A helical minibinder against a four-helix bundle copper-binding protein

The starting design is an 85-residue minibinder that lays two helices against the helical surface of its target, a four-helix bundle copper-binding protein from Pseudomonadota. All structures and outcomes described here are computed predictions, untested by experiment.

Target sequence: MTHCLEAGGKHLEAEHFRLMINCAEICQTSANFLLSGSIFHHHVCGVCAEICEACAKSCEQVGGMEDCVRACRECAESCRKMAGGQS

Starting design: NLTVQDYLDAEEMTTAAAILYSLFISMLERERRELRRAREKDPEAERETTDMIGYLKRKHGIVLRILPEVKERAKEQAKREAAAQ

Co-folded model of the target and the binder:
């Protein structure tokens, strides 16, 4: 995993792939915390929103990844709403 | 106990995870095709990319099994809330 990421394009590609994996995992974790009724789900959703936004920016820097940018931004918006950024 | 909105929020996050895993898999499958097309072969990179694809497909499959369960729980909760009115 790490070797493949580093071999495929130096630091930028490796950081990009890490963000994408972190983003998918935190979205799934956020859903799990919410479904379990965790009193900590708001904190997890806050982190989720930050990671998804970072992932979206990374996808924009790579270019040609419009589907990825959209998915990350949609996930970030959902997470912000659940982190208590609405009412 | 979870509200209808809680289940809808969980469904949205689970759907986002499913989309992201699908996109990651597609990106890595494209990378593996490029590794296989390359004049100078890199069998270690191809093996690592193949292993990562397998890992992500397993995670994706788990999310895809969870999603219909969350949707069903949302429907059941909506019925309970409607009956309570």
């Amino acid at each position: 995993m790490t070797h493949c990421l580093e071999a495929g394009g130096k630091h930028l590609e490796a950081e990009h792939f890490r963000l994408m994996i972190n983003c998918a995992e935190i979205c799934q974790t956020s859903a799990n915390f919410l479904l379990s009724g965790s009193i900590f789900h708001h904190h997890v959703c806050g982190v989720c929103a930050e990671i998804c936004e970072a992932c979206a920016k990374s996808c924009e820097q790579v270019g040609g990844m419009e589907d990825c940018v959209r998915a990350c931004r949609e996930c970030a918006e959902s997470c912000r709403k659940m982190a208590g950024g609405q009412s | 106990n979870l509200t209808v909105q809680d289940y809808l929020d969980a469904e949205e996050m689970t759907t986002a995870a499913a989309i992201l895993y699908s996109l990651f898999i597609s990106m890595l499958e494209r990378e593996r095709r490029e590794l296989r097309r390359a004049r100078e072969k890199d069998p270690e990179a191809e093996r690592e990319t193949t292993d990562m694809i397998g890992y992500l497909k397993r995670k994706h499959g788990i999310v895809l099994r969870i999603l219909p369960e969350v949707k069903e729980r949302a429907k059941e909760q909506a019925k309970r809330e409607a009956a309570a009115q």

The binder's first helix supplies most of the interface. Near the amino terminus, binder Leu2, Asp6, Tyr7 and Ala10 gather around target Leu34 and Leu35. Further along, binder Met13 and Leu20 each bridge two target helices, while Phe24 and Met27 lie by target Met20. From the second helix, binder Tyr55, Val63 and Val70 meet target Glu25, Gln28 and Leu35, respectively.

The first trial, Glu12→Arg in the binder's first helix, is expected to enhance affinity greatly. The glutamate hydrogen-bonds to target Ser78. Arginine keeps that bond, rests against target Glu74 and forms a salt bridge with target Glu77, while binder Asp9 gains its own bond to Ser78. The benefit probably comes from replacing a negative charge with a positive one beside two acidic residues. This variant becomes the running best.

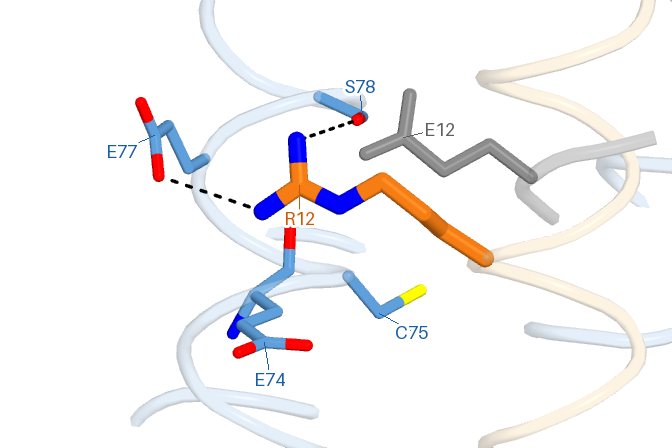
Glu12→Arg, with the old side chain in gray, the new one in orange, and target Glu74, Glu77 and Ser78 in blue. In every panel, a dashed line is a polar contact in that particular model; some don't hold up in repeat predictions, and the text doesn't count them.

Met13→Gly, one position along, is predicted to weaken binding. Methionine reaches target Ser30, Ala31, Cys75 and Met82, whereas glycine only grazes target Cys27 and Cys75. Removing the side chain likely leaves a largely nonpolar space unfilled, and glycine also tends to destabilize helices. Met13 stays.

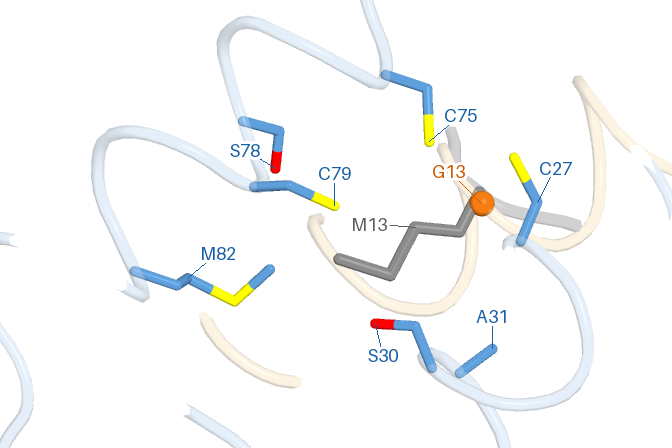
Met13→Gly among target Cys27, Ser30, Ala31, Cys75 and Met82.

In the binder's amino-terminal loop, Leu2→Trp is expected to hurt considerably. Leucine sits against target Leu35. Tryptophan instead meets target Leu34, Gly37 and His41 and hydrogen-bonds to the Leu34 backbone, and binder Ala10 also loses touch with Leu35. The large ring seems to trade a well-matched aliphatic contact for less useful ones, so leucine is kept.

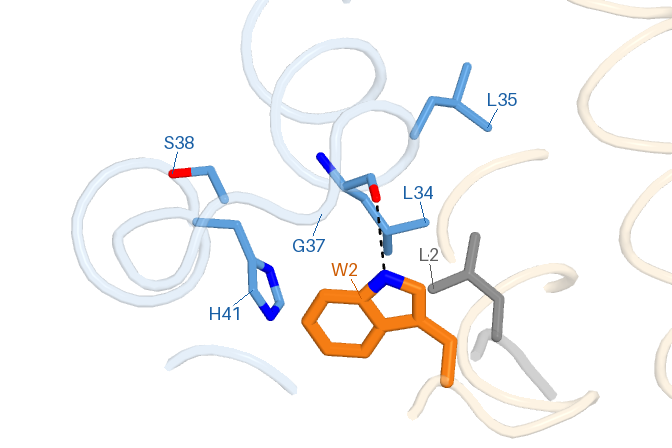
Leu2→Trp beside target Leu34, Leu35, Gly37 and His41.

Met27→Trp, in the first helix, is predicted to be harmless but no improvement. Methionine touches target Phe17 and Met20, and tryptophan touches only Phe17. Contact between the aromatic rings may make up for the loss. The running best is unchanged.

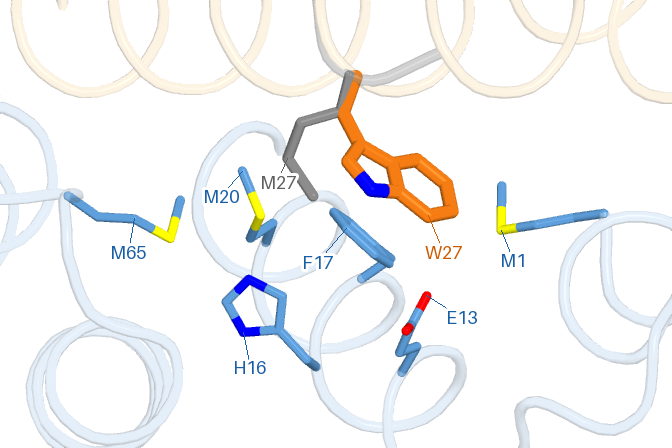
Met27→Trp near target Phe17 and Met20.

With Leu2→Ser, the design underperforms the running best in silico by a wide margin. The small polar side chain gives up target Leu35 and finds no lasting partner. Together with the tryptophan result, this suggests that the loop position needs a nonpolar group of about leucine's size and shape. The mutation is dropped.

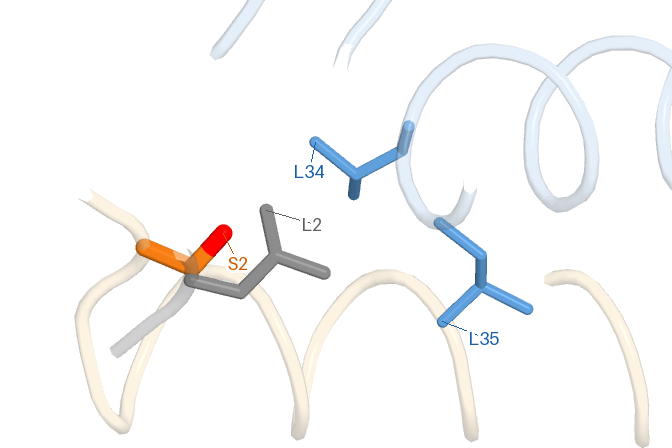
Leu2→Ser with target Leu34 and Leu35.

On the second helix, Val63→His is predicted to weaken binding sharply. Valine leans on target Gln28. Histidine keeps that contact and adds a hydrogen bond to it, but the bond between binder Tyr55 and target Glu25 disappears. The larger, more polar ring may disturb how this helix sits, at a cost its new bond cannot repay. Val63 remains.

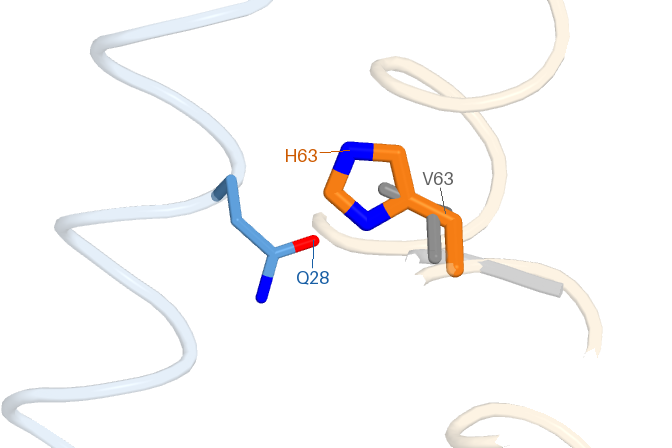
Val63→His next to target Gln28.

The next trial, Met27→Arg, leaves predicted affinity about where it was. Arginine retains contact with target Phe17, loses target Met20 and forms a salt bridge with target Glu13. Its long aliphatic stem probably stands in for methionine, but the added charge pair brings no net gain, and the mutation is not carried forward.

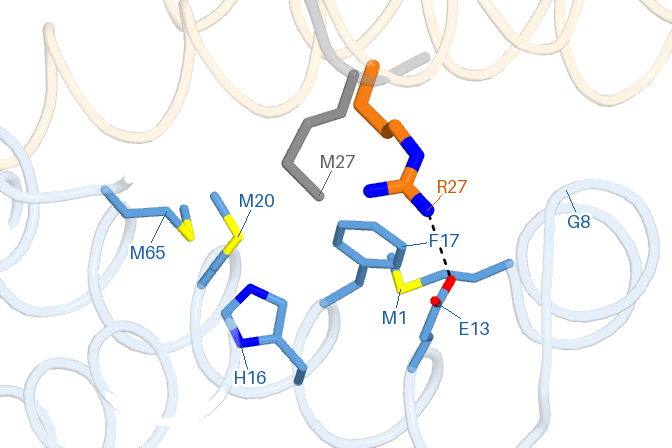
Met27→Arg near target Glu13, Phe17 and Met20.

Met13→Val is expected to reduce affinity substantially. Valine still meets target Cys75 and Met82 and adds Cys27 and Cys79, but no longer reaches Ser30 or Ala31. Binder Leu2 and Asp6 also part from target Leu35 and Leu34, and binder Asp9 loses its bond to target Ser78. As with glycine, methionine's reach appears to be missed, and valine's branching near the backbone may also shift the helix. Methionine is retained.

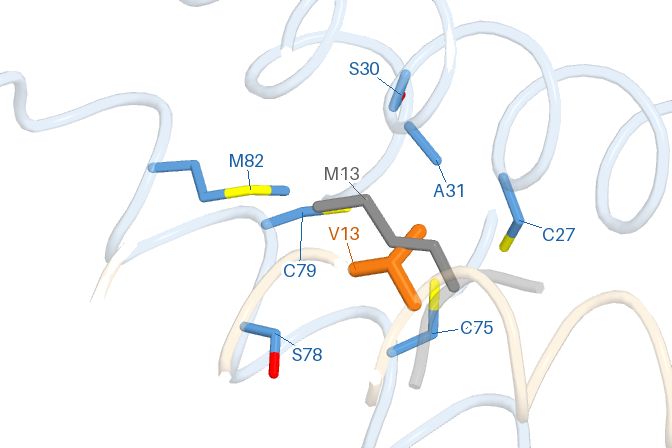
Met13→Val among target Cys27, Ser30, Ala31, Cys75, Cys79 and Met82.

Ile66→Leu, on the second helix, performs on a par with the running best in silico. Isoleucine only brushes target Gln28, while leucine settles against target Leu35. Several binder residues already surround that leucine, which may be why another adds little. Ile66 stays.

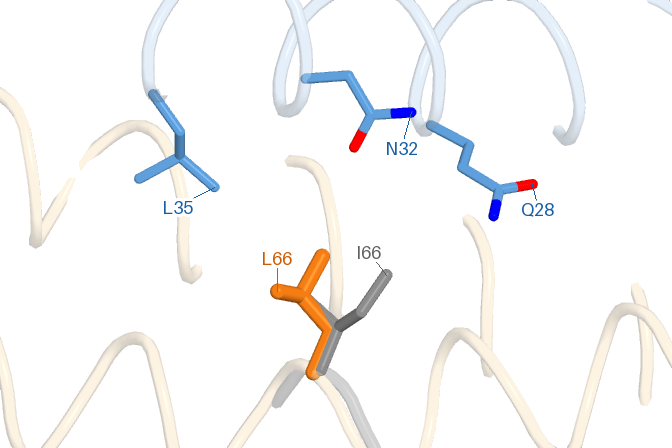
Ile66→Leu with target Gln28, Asn32 and Leu35.

Back on the first helix, Ala10→Lys is predicted to be very harmful. Alanine fits against target Leu35. Lysine lies against target Leu34 instead, and binder Asp6 loses its contact there. Further along, binder Ala17 and Leu20 separate from target Ala24 and Cys68. A long, charged side chain is probably hard to accommodate in this close, nonpolar spot, and alanine is kept.

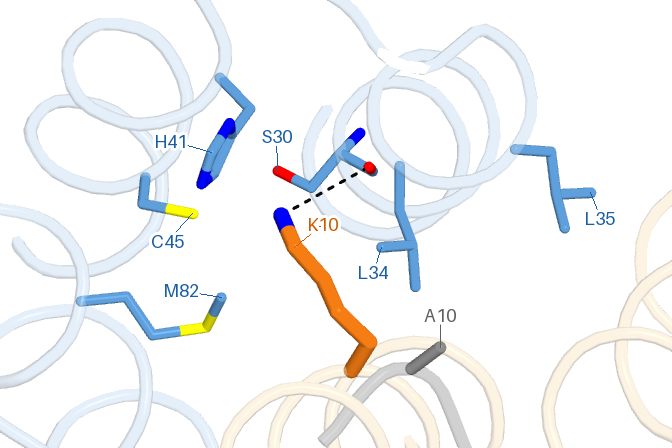
Ala10→Lys beside target Leu34, Leu35 and His41.

Phe24→Met, on the same helix, is predicted to strengthen binding. In the running best, phenylalanine contacts target Phe17 and Ile21. Methionine holds both and adds target Met20, and binder Leu28 now reaches Phe17 as well. A flexible chain may follow this hydrophobic surface more closely than a rigid ring can. The design with Glu12→Arg + Phe24→Met becomes the running best.

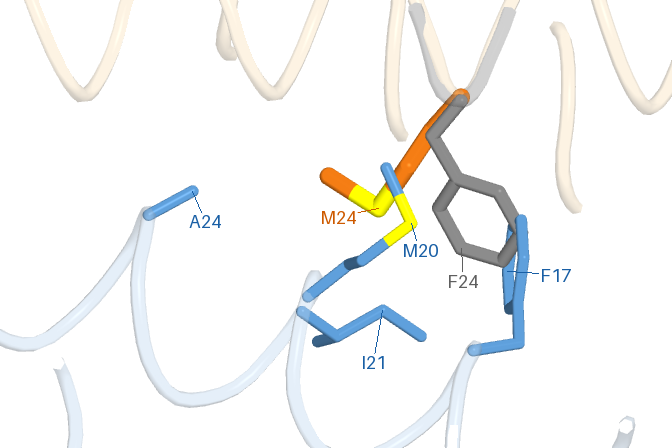
Phe24→Met among target Phe17, Met20, Ile21 and Ala24.

One helical turn away, Leu20→Phe underperforms that design in silico. Both side chains touch target Cys23, Ala24 and Cys72, but phenylalanine exchanges target Met20 for Cys68 and Ala71. Meanwhile, binder Ala16 loses target Ala71, and binder Asp9 loses target Ser78. The ring's bulk may ease neighboring parts of the helix away from the target. Leu20 is retained.

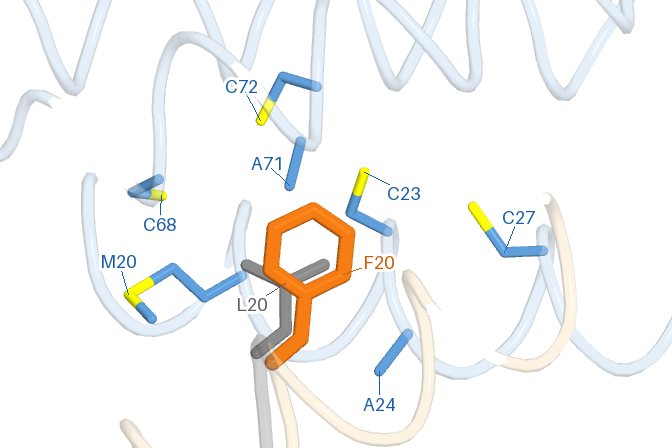
Leu20→Phe with target Met20, Cys23, Ala24, Cys68, Ala71 and Cys72.

Arg73→Glu, on the second helix, is expected neither to help nor to hurt. Arginine makes only glancing contact with target Leu35, and glutamate has no consistent contact. Unlike position 12, this site shows no charged partner on the target, which likely explains why reversing its charge matters so little. The running best stands.

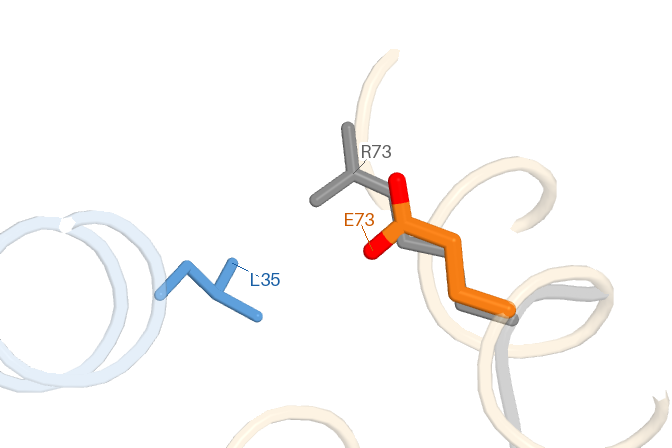
Arg73→Glu near target Leu35.

For Glu31→Gln, in the first helix, predicted binding is essentially unchanged. Glutamate has no stable partner on the target, whereas glutamine hydrogen-bonds to the backbone of target Cys4. A bond at the rim of an interface may do little more than replace one to water. The mutation is not adopted.

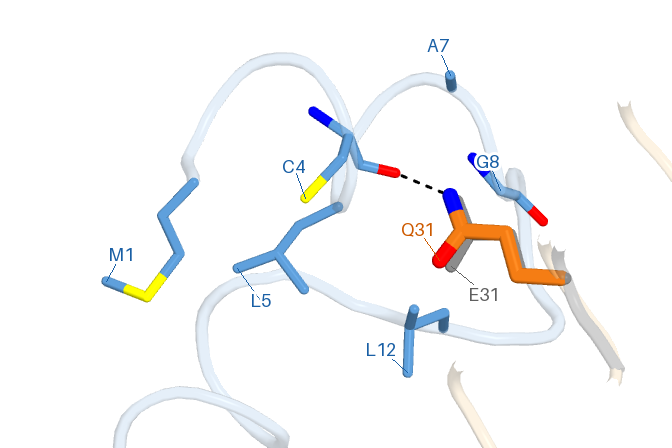
Glu31→Gln beside target Met1, Cys4 and Leu5.

Ala45→Tyr, on the second helix, is predicted to be neutral. Alanine touches target His3, and tyrosine rests on target Cys4 and Ala7 instead. One peripheral contact seems to be worth about as much as the other, and Ala45 stays.

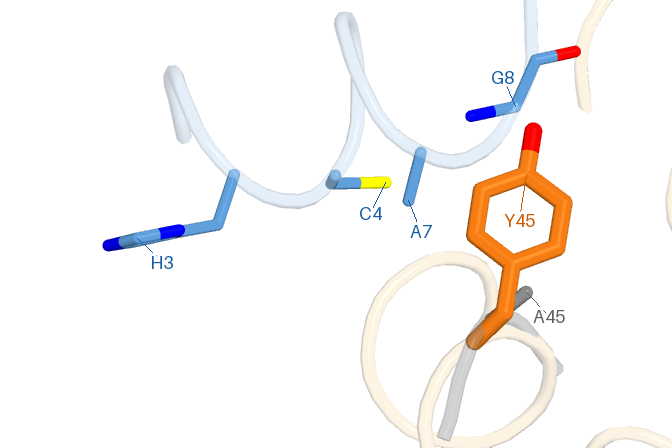
Ala45→Tyr with target His3, Cys4 and Ala7.

Leu35→Met, in the binder's first helix, is expected to have little effect on affinity. This leucine does not reliably reach the target, and methionine just skims target Cys4, probably too lightly to matter. The running best is kept.

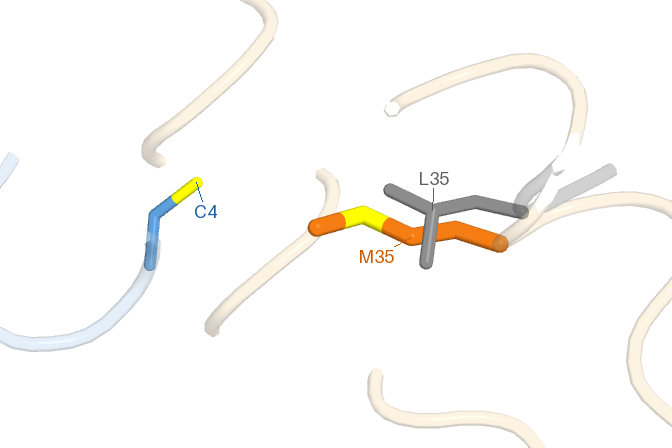
Binder Leu35→Met near target Cys4.

The best design overall carries Glu12→Arg + Phe24→Met. It far outperforms the starting design in silico, and its interface is predicted with confidence.

Final design: NLTVQDYLDAERMTTAAAILYSLMISMLERERRELRRAREKDPEAERETTDMIGYLKRKHGIVLRILPEVKERAKEQAKREAAAQ

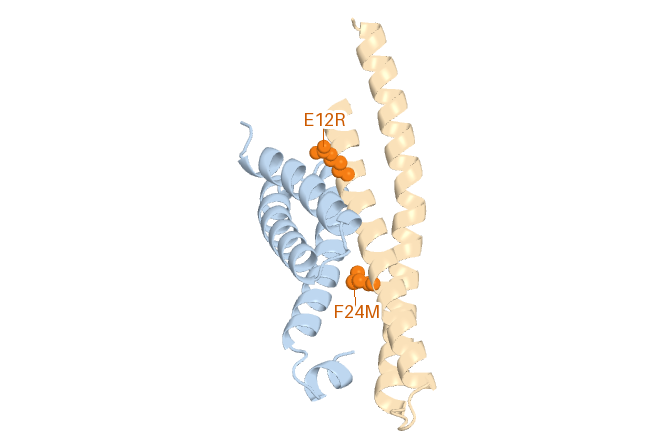
The final complex, with the target in pale blue, the binder in pale orange, and binder Arg12 and Met24 as orange spheres.

Against this target, the predictions favor a helix with a closely fitted nonpolar face and a positive charge beside it. Binder position 12 does better with arginine than with glutamate, near target Glu74, Glu77 and Ser78. In the final model, Arg12 keeps its contacts with Glu74 and Ser78 but not the salt bridge to Glu77, so matching the patch's charge may matter more than any single pairing. Along the binder's nonpolar face, the favored residues are Leu2 and a small Ala10 against target Leu35, a long Met13 and a medium-sized Leu20 between the target helices, and a flexible Met24 against target Phe17, Met20 and Ile21. On the second helix, compact Val63 suits target Gln28.

The predictions disfavor shortening binder Met13, placing tryptophan or serine at position 2, and introducing lysine at 10, phenylalanine at 20 or histidine at 63. Binder positions 27, 31, 35, 45, 66 and 73 tolerate the substitutions tried without gaining from them. A new hydrogen bond or salt bridge is not enough by itself to improve predicted binding, and it appears to be a poor trade when it disturbs the existing fit.